The target is UPF0235 protein HVN35_01075 from Methanobacteriaceae.

Target sequence: MNRVQSTAKGITVNIEVSPNSSKFQITGYNQWRQTLEVKIKAPPSKGKANKEIMKEFSKLTGYETEIVSGHKSRRKTLRINGITEQSFVNILKKLKIDL

Starting nanobody, numbered sequentially along its chain: QVQLVESGGGLVQAGGSLRLSCAVSGRTSSIIALGWFRQAPGKEREFVATILAAIDLPLYADSVKGRFTISRDTAKNMVFLQMNSLKIEDTALYYCAVVTNTRGLNPPRAESYDYWGQGTQVTVSS

A model of the two together, with the target as the first chain:
Amino acid sequence: MNRVQSTAKGITVNIEVSPNSSKFQITGYNQWRQTLEVKIKAPPSKGKANKEIMKEFSKLTGYETEIVSGHKSRRKTLRINGITEQSFVNILKKLKIDL
Amino acid sequence: QVQLVESGGGLVQAGGSLRLSCAVSGRTSSIIALGWFRQAPGKEREFVATILAAIDLPLYADSVKGRFTISRDTAKNMVFLQMNSLKIEDTALYYCAVVTNTRGLNPPRAESYDYWGQGTQVTVSS
């Protein structure tokens, strides 16, 4: 998918983070920015937010997730290692999110 | 600290069916994925199926797709493998395993699984 890039090691996806929420949640996809909208529980502290994002995306997808850019920004690029684009799209569909 | 006990293995004729069960106990809240692997004599341990705990999404090896179904009963902490249309090459020791750690996580890879059962034998005869 154009909004999700296949790589030799999996996929990358752009996200936009809203901190200080009551729960971790992928809430939608912004067509203009081409980002997944993500609410997280952690405060905007760079260490805590990034740790939660990597842990929660890994748990959700079953594949190890890394932040590859935007470590100090609310807009981040994730790499999800080993997953196929089709599998990631299917996960998002199960969450009622269309890219 | 997760314990796994497989059951349901046995001898079955080709074309037949078996259902494997895995009872899971201990710290089950940390489980990320639950899977089945198999090992035939003289071969490496082979991925069969896994299910993601968060969303109950299954993933299958190509060799079993359409014939095997992984499922779970979360209330009873059970994982199942329904095996239909069994073939002689499905003969193996079948292991239940779980992932509790996100580091290097890749569910088709055995190295991602940090707790294993002792296995249950499935033998498919002609």

Every structure and binding change here is a computational prediction, unconfirmed by measurement.

## Mutant 1

Problem: How does L59Y, in the binder's CDR2, compare with the starting design?

Solution: The calculation rates them about equally, so the start remains the running best. Leu59 only grazes the target's Tyr63, and tyrosine merely brushes target Thr61, Ser87 and Ile91.

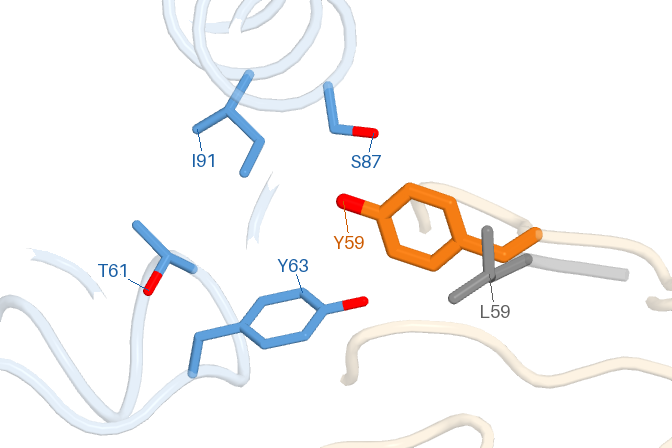
L59Y near target Thr61, Tyr63, Ser87 and Ile91, with the old side chain gray, the new one orange and the target blue. In every panel, a dashed line is a polar contact in that particular model; the discussion ignores those that don't recur across predictions.

## Mutant 2

Problem: What does P108K do in CDR3?

Solution: The calculation strongly favors it, making this the running best. Pro108 rests against target Tyr63, which lysine hardly reaches, while binder Ile55 shifts from target Lys94 to Leu60. These contacts do not explain the gain; removing proline may relax the loop.

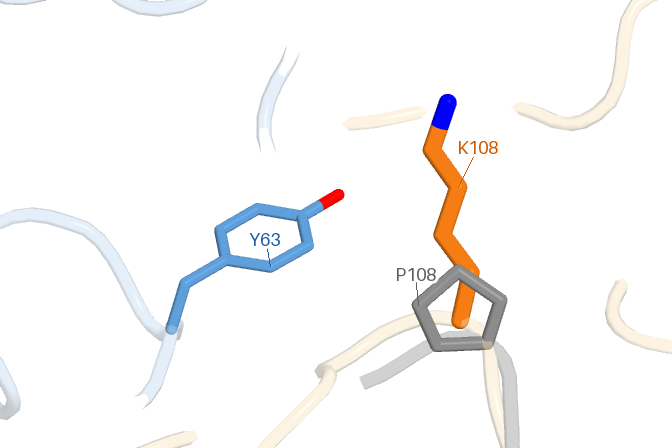
P108K beside target Tyr63.

## Mutant 3

Problem: How does the shorter side chain of L105V fare in CDR3?

Solution: It is favored and carried forward. Like leucine, valine lies against target Gly62, Tyr63 and Glu64 and hydrogen-bonds backbone to backbone with Glu64. Its β-branching may suit that strand-like pairing. Binder Ala54 now meets target Leu60, and Ile55 returns to Lys94.

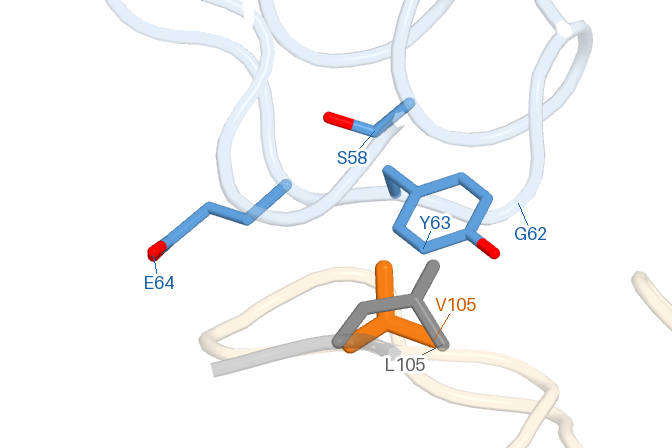
L105V with target Ser58, Gly62, Tyr63 and Glu64.

## Mutant 4

Problem: What follows when R103L removes a CDR3 charge?

Solution: The calculation disfavors the mutant. Both residues only skim target Glu64, but arginine may offer a longer-range attraction to that acidic side chain.

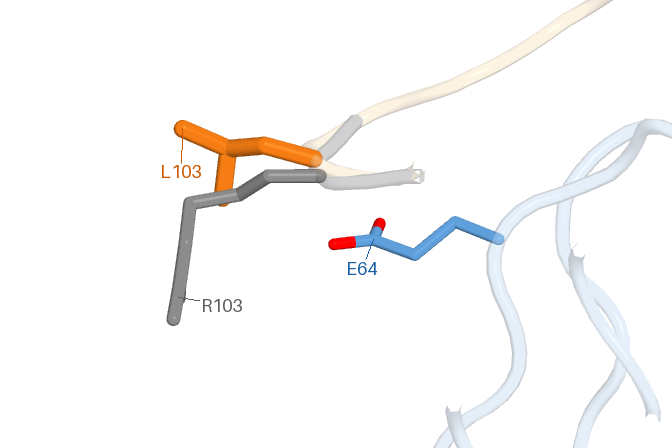
R103L near target Glu64.

## Mutant 5

Problem: What if D56E, in CDR2, accompanies R103L?

Solution: The pair is disfavored too. Binder position 56 stays at the fringe of target Lys94, and 103 at the fringe of Glu64. Lengthening the acid does not make up for R103L.

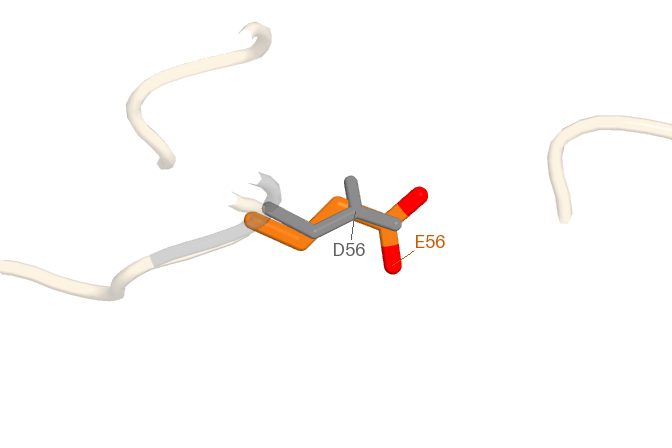
D56E, with no target residue close enough to draw.

## Mutant 6

Problem: How does L52A, in CDR2, compare with the running best?

Solution: It is strongly disfavored, and no reliable complex is predicted. Leu52 nestles against target Thr61 and Ile91, and alanine is probably too short to fill that space.

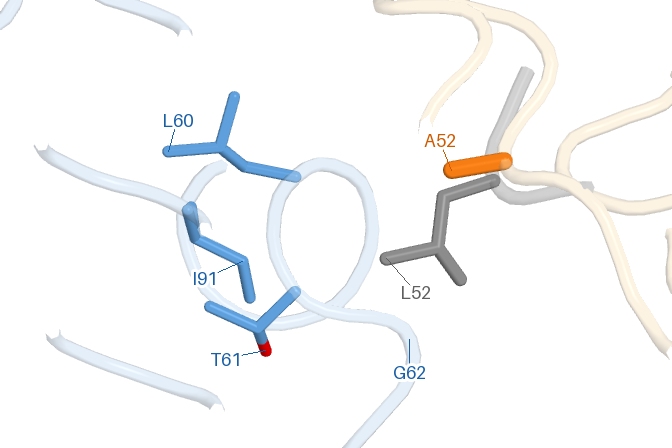
L52A overlaid on the earlier pose, with target Leu60, Thr61, Gly62 and Ile91.

## Mutant 7

Problem: What happens with L57I in CDR2 plus N106F in CDR3?

Solution: The calculation strongly disfavors them and cannot place the binder with confidence. Beforehand, Leu57 contacts target Ile91 and Asn106 contacts target Tyr63. Either the shifted branch or the added ring could be responsible.

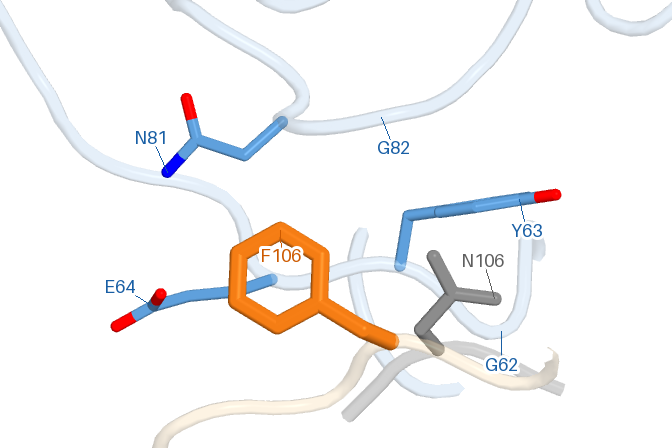
N106F near target Gly62, Tyr63 and Glu64.

## Mutant 8

Problem: With Val105 in place, what does the reversion K108P do?

Solution: It is strongly disfavored. Proline regains close contact with target Tyr63, while binder Ala54 loses target Leu60. As in mutant 2, lysine does better while touching less, hinting that loop conformation matters more than this contact.

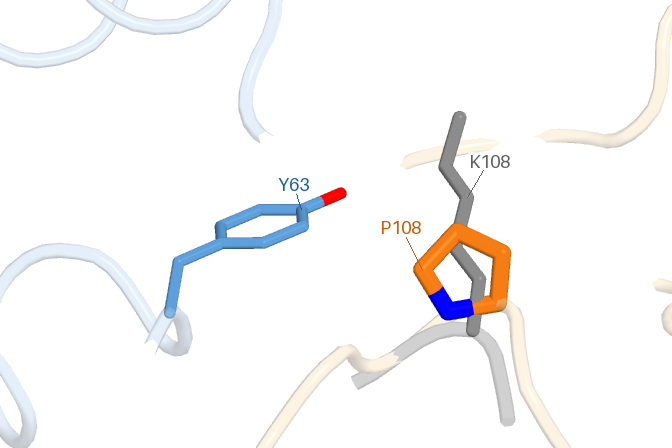
K108P beside target Tyr63.

## Mutant 9

Problem: How does CDR3 respond to V105H?

Solution: The calculation weighs heavily against it. Histidine keeps the backbone bond to target Glu64 and adds a hydrogen bond to Gly62's backbone. However, it no longer packs against Glu64, and binder Gly104 loses its own bond to that residue. The polar ring seems to unsettle the loop.

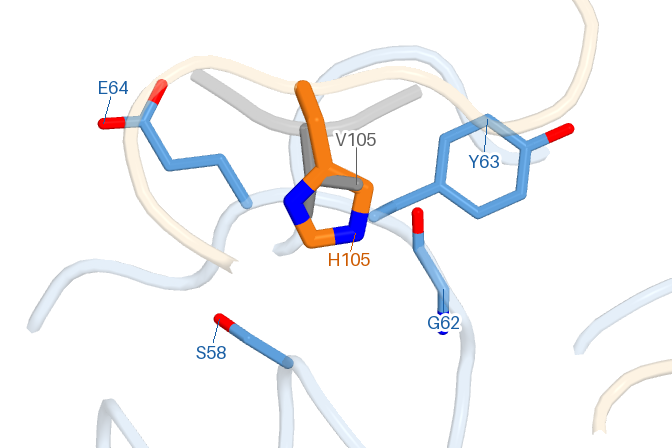
V105H with target Ser58, Gly62, Tyr63 and Glu64.

## Mutant 10

Problem: What is the effect of P107L in CDR3?

Solution: The calculation is essentially neutral, so the running best stands. Leucine has the backbone NH that proline lacks and hydrogen-bonds to target Gly62's backbone, but gives up Tyr63. Binder Leu52 takes over target Leu60 from Ala54, and binder Thr102 reaches target Lys59. Gains and losses apparently cancel.

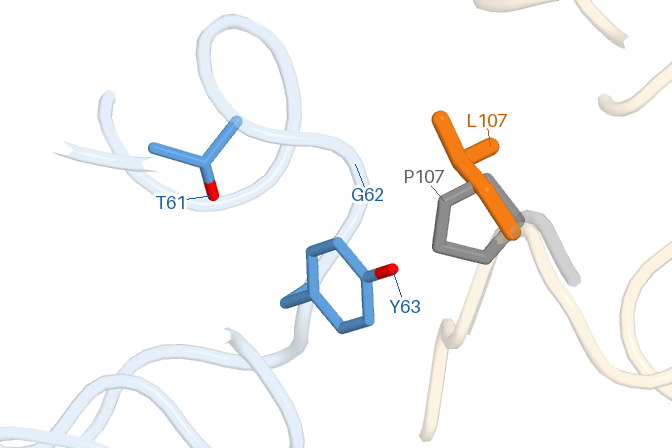
P107L beside target Thr61, Gly62 and Tyr63.

## Mutant 11

Problem: What happens when T102G removes a CDR3 side chain?

Solution: The mutant is strongly disfavored. Thr102 sits against Ser58 on a target helix, whereas glycine only brushes Ser58 and Glu64. Lost packing and a floppier loop may both contribute.

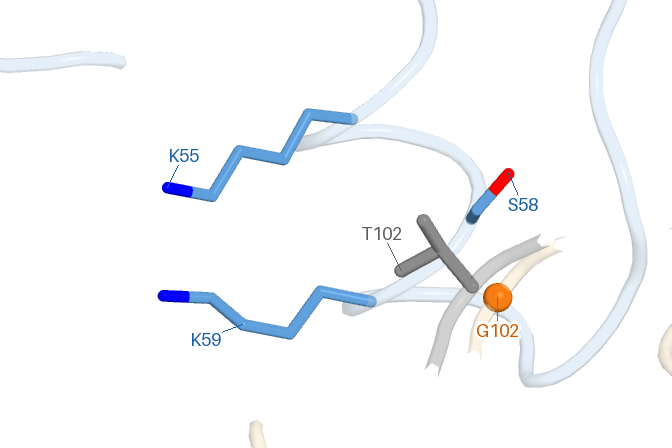
T102G facing target Lys55, Ser58 and Lys59.

## Mutant 12

Problem: How does P107G fare?

Solution: The calculation disfavors it. Glycine forms the same backbone bond to target Gly62 as leucine, but loses proline's packing against both Gly62 and Tyr63. The bond alone seems insufficient without a side chain.

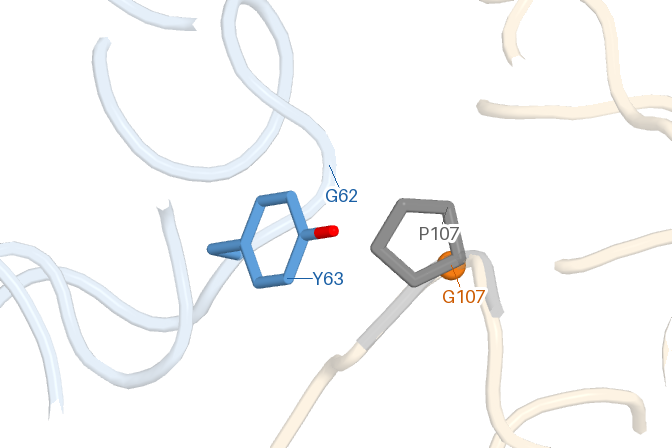
P107G beside target Gly62 and Tyr63.

## Mutant 13

Problem: What comes of two aromatic mutations, I32W in CDR1 and L52F in CDR2?

Solution: They are strongly disfavored, leaving no dependable binding arrangement. In the running best, Ile32 leans on target Lys59, and Leu52 on Thr61 and Ile91. The rings may crowd these sites, though their effects cannot be separated.

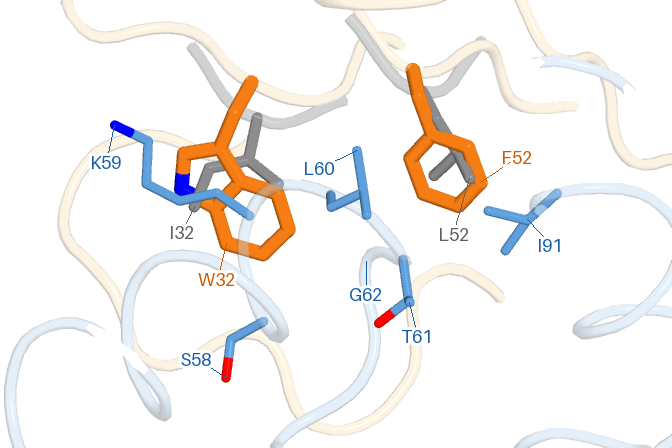
I32W and L52F overlaid on the earlier pose, near target Lys59, Thr61 and Ile91.

## Mutant 14

Problem: What does the larger side chain of I55F do in CDR2?

Solution: The calculation strongly disfavors it. Phenylalanine keeps isoleucine's contacts with target Ile91 and Lys94 and adds Leu60 and Leu95, but binder Leu52 loses target Thr61. The ring may wedge its neighbor out of position.

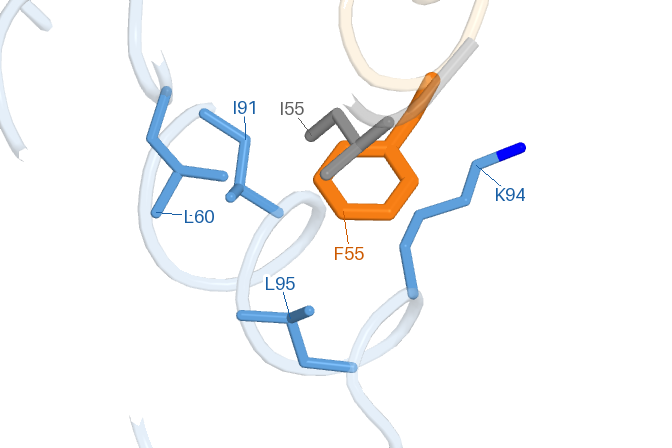
I55F among target Leu60, Ile91, Lys94 and Leu95.

## Mutant 15

Problem: How do L57Y in CDR2 and P107V in CDR3 perform together?

Solution: The pair is favored and becomes the running best. Tyr57 retains target Ile91 and also lies against Asn90, hydrogen-bonding to it. Val107 makes the backbone bond to target Gly62 while preserving proline's contacts with Gly62 and Tyr63.

Elsewhere, binder Ile55 leaves target Lys94 and replaces Ala54 at target Leu60. The backbone of binder Asp56 bonds to Lys94, and binder Thr102 reaches target Lys59. Neither mutation is tried alone, so the credit cannot be divided.

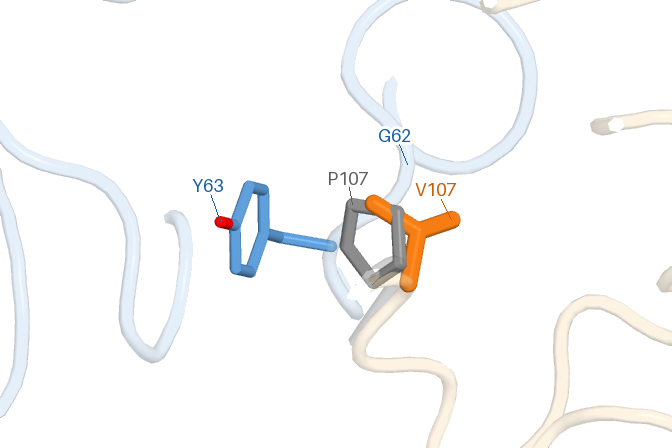
P107V beside target Gly62 and Tyr63.

## Mutant 16

Problem: What results from placing a charge in CDR3 with V105R?

Solution: It is strongly disfavored. Arginine keeps the backbone bond to target Glu64 but swings toward Ser58, bonding to its backbone and abandoning packing with Tyr63 and Glu64. Binder Thr102 loses target Ser58 and Lys59, perhaps pushed aside. Binder Tyr57 gains target Lys94, but Asp56 loses its bond there.

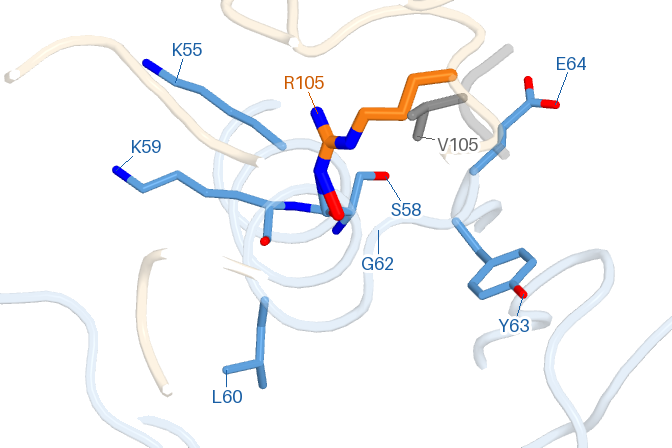
V105R with target Ser58, Gly62, Tyr63 and Glu64.

## Mutant 17

Problem: How do L52R in CDR2 and N106E in CDR3 fare together?

Solution: The calculation strongly disfavors them, and the binder's position becomes uncertain. Leu52 normally meets target Thr61, and Asn106 target Tyr63. Burying a charge at either site could be costly, but neither mutation is isolated.

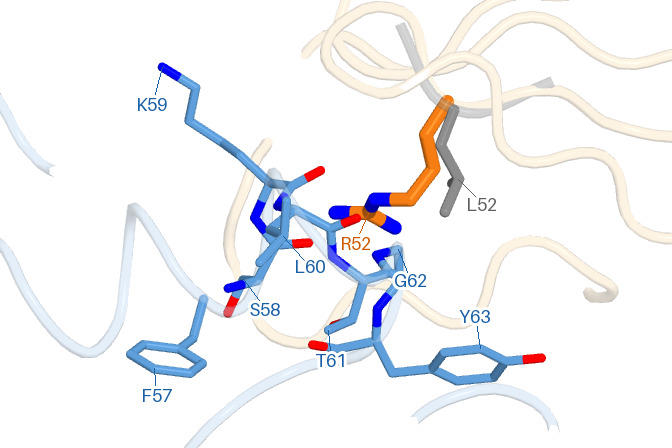
L52R overlaid on the earlier pose, near target Leu60, Thr61 and Gly62.

## Mutant 18

Problem: What about Y57R in CDR2 with T102N in CDR3?

Solution: This combination is strongly disfavored. Arg57 keeps target Ile91 but loses Asn90, hydrogen bond included, and Asn102 trades target Ser58 and Lys59 for Lys55. Binder Ile55 also loses target Leu60, and Val107 loses Tyr63. Both loops seem to loosen, and either mutation could be the cause.

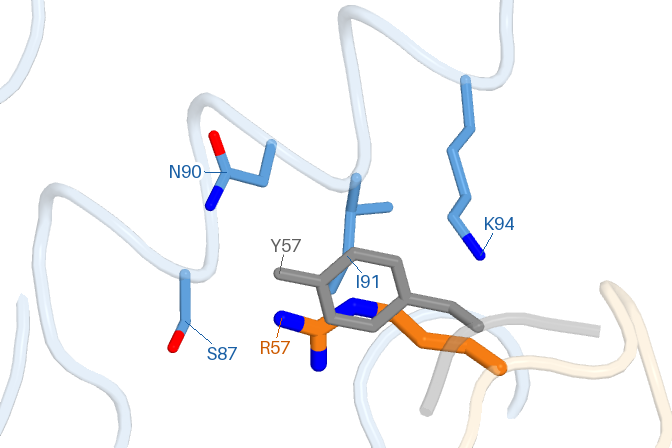
Y57R facing target Ser87, Asn90, Ile91 and Lys94.

## Mutant 19

Problem: What does I32Y do in CDR1?

Solution: It is strongly disfavored by the calculation. Tyrosine contacts target Lys59 as isoleucine does, and binder Ile55 and Tyr57 gain target Lys94. Yet the backbone bonds from binder Asp56 to Lys94 and from Gly104 to target Glu64 disappear, suggesting that the ring nudges the binder out of alignment.

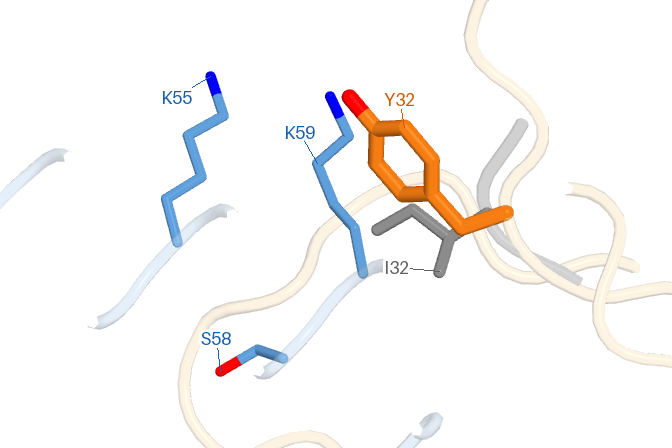
I32Y facing target Lys55, Ser58 and Lys59.

## The resulting design

Mutant 15, carrying L57Y, L105V, P107V and P108K, is the best overall. The calculation strongly favors it over the start and models its interface with confidence.

Final sequence: QVQLVESGGGLVQAGGSLRLSCAVSGRTSSIIALGWFRQAPGKEREFVATILAAIDYPLYADSVKGRFTISRDTAKNMVFLQMNSLKIEDTALYYCAVVTNTRGVNVKRAESYDYWGQGTQVTVSS

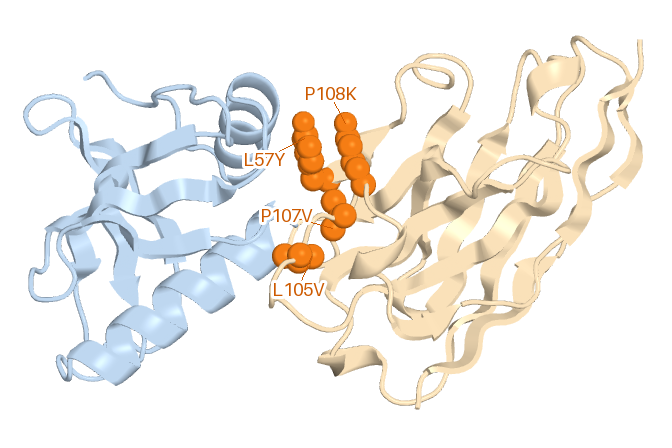
The final complex, with the target pale blue, the binder pale orange and side chains that differ from the start as orange spheres.

## What this target wants

The predictions favor a CDR3 that follows the target's Gly62–Glu64 loop, with backbone hydrogen bonds from binder Gly104, Val105 and Val107. Compact valine suits position 105 and, alongside Tyr57, position 107. Asn106 rests against target Tyr63, and although they make little contact, Arg103 is preferred to leucine and Lys108 to proline.

Against the target's helices, the predictions favor medium-sized aliphatic side chains: binder Ile32 at target Lys59, Leu52 at Thr61, and Ile55 among Leu60, Ile91 and Leu95. Binder Thr102 covers target Ser58 and Lys59, while Tyr57 both packs and hydrogen-bonds at target Asn90.

The mutations to avoid, by these calculations, are aromatic rings at binder positions 32 and 55, large polar residues at 105, alanine at 52, glycine at 102 or 107, and proline at 108. An added contact tends to be disfavored when it costs neighboring residues their packing or backbone bonds.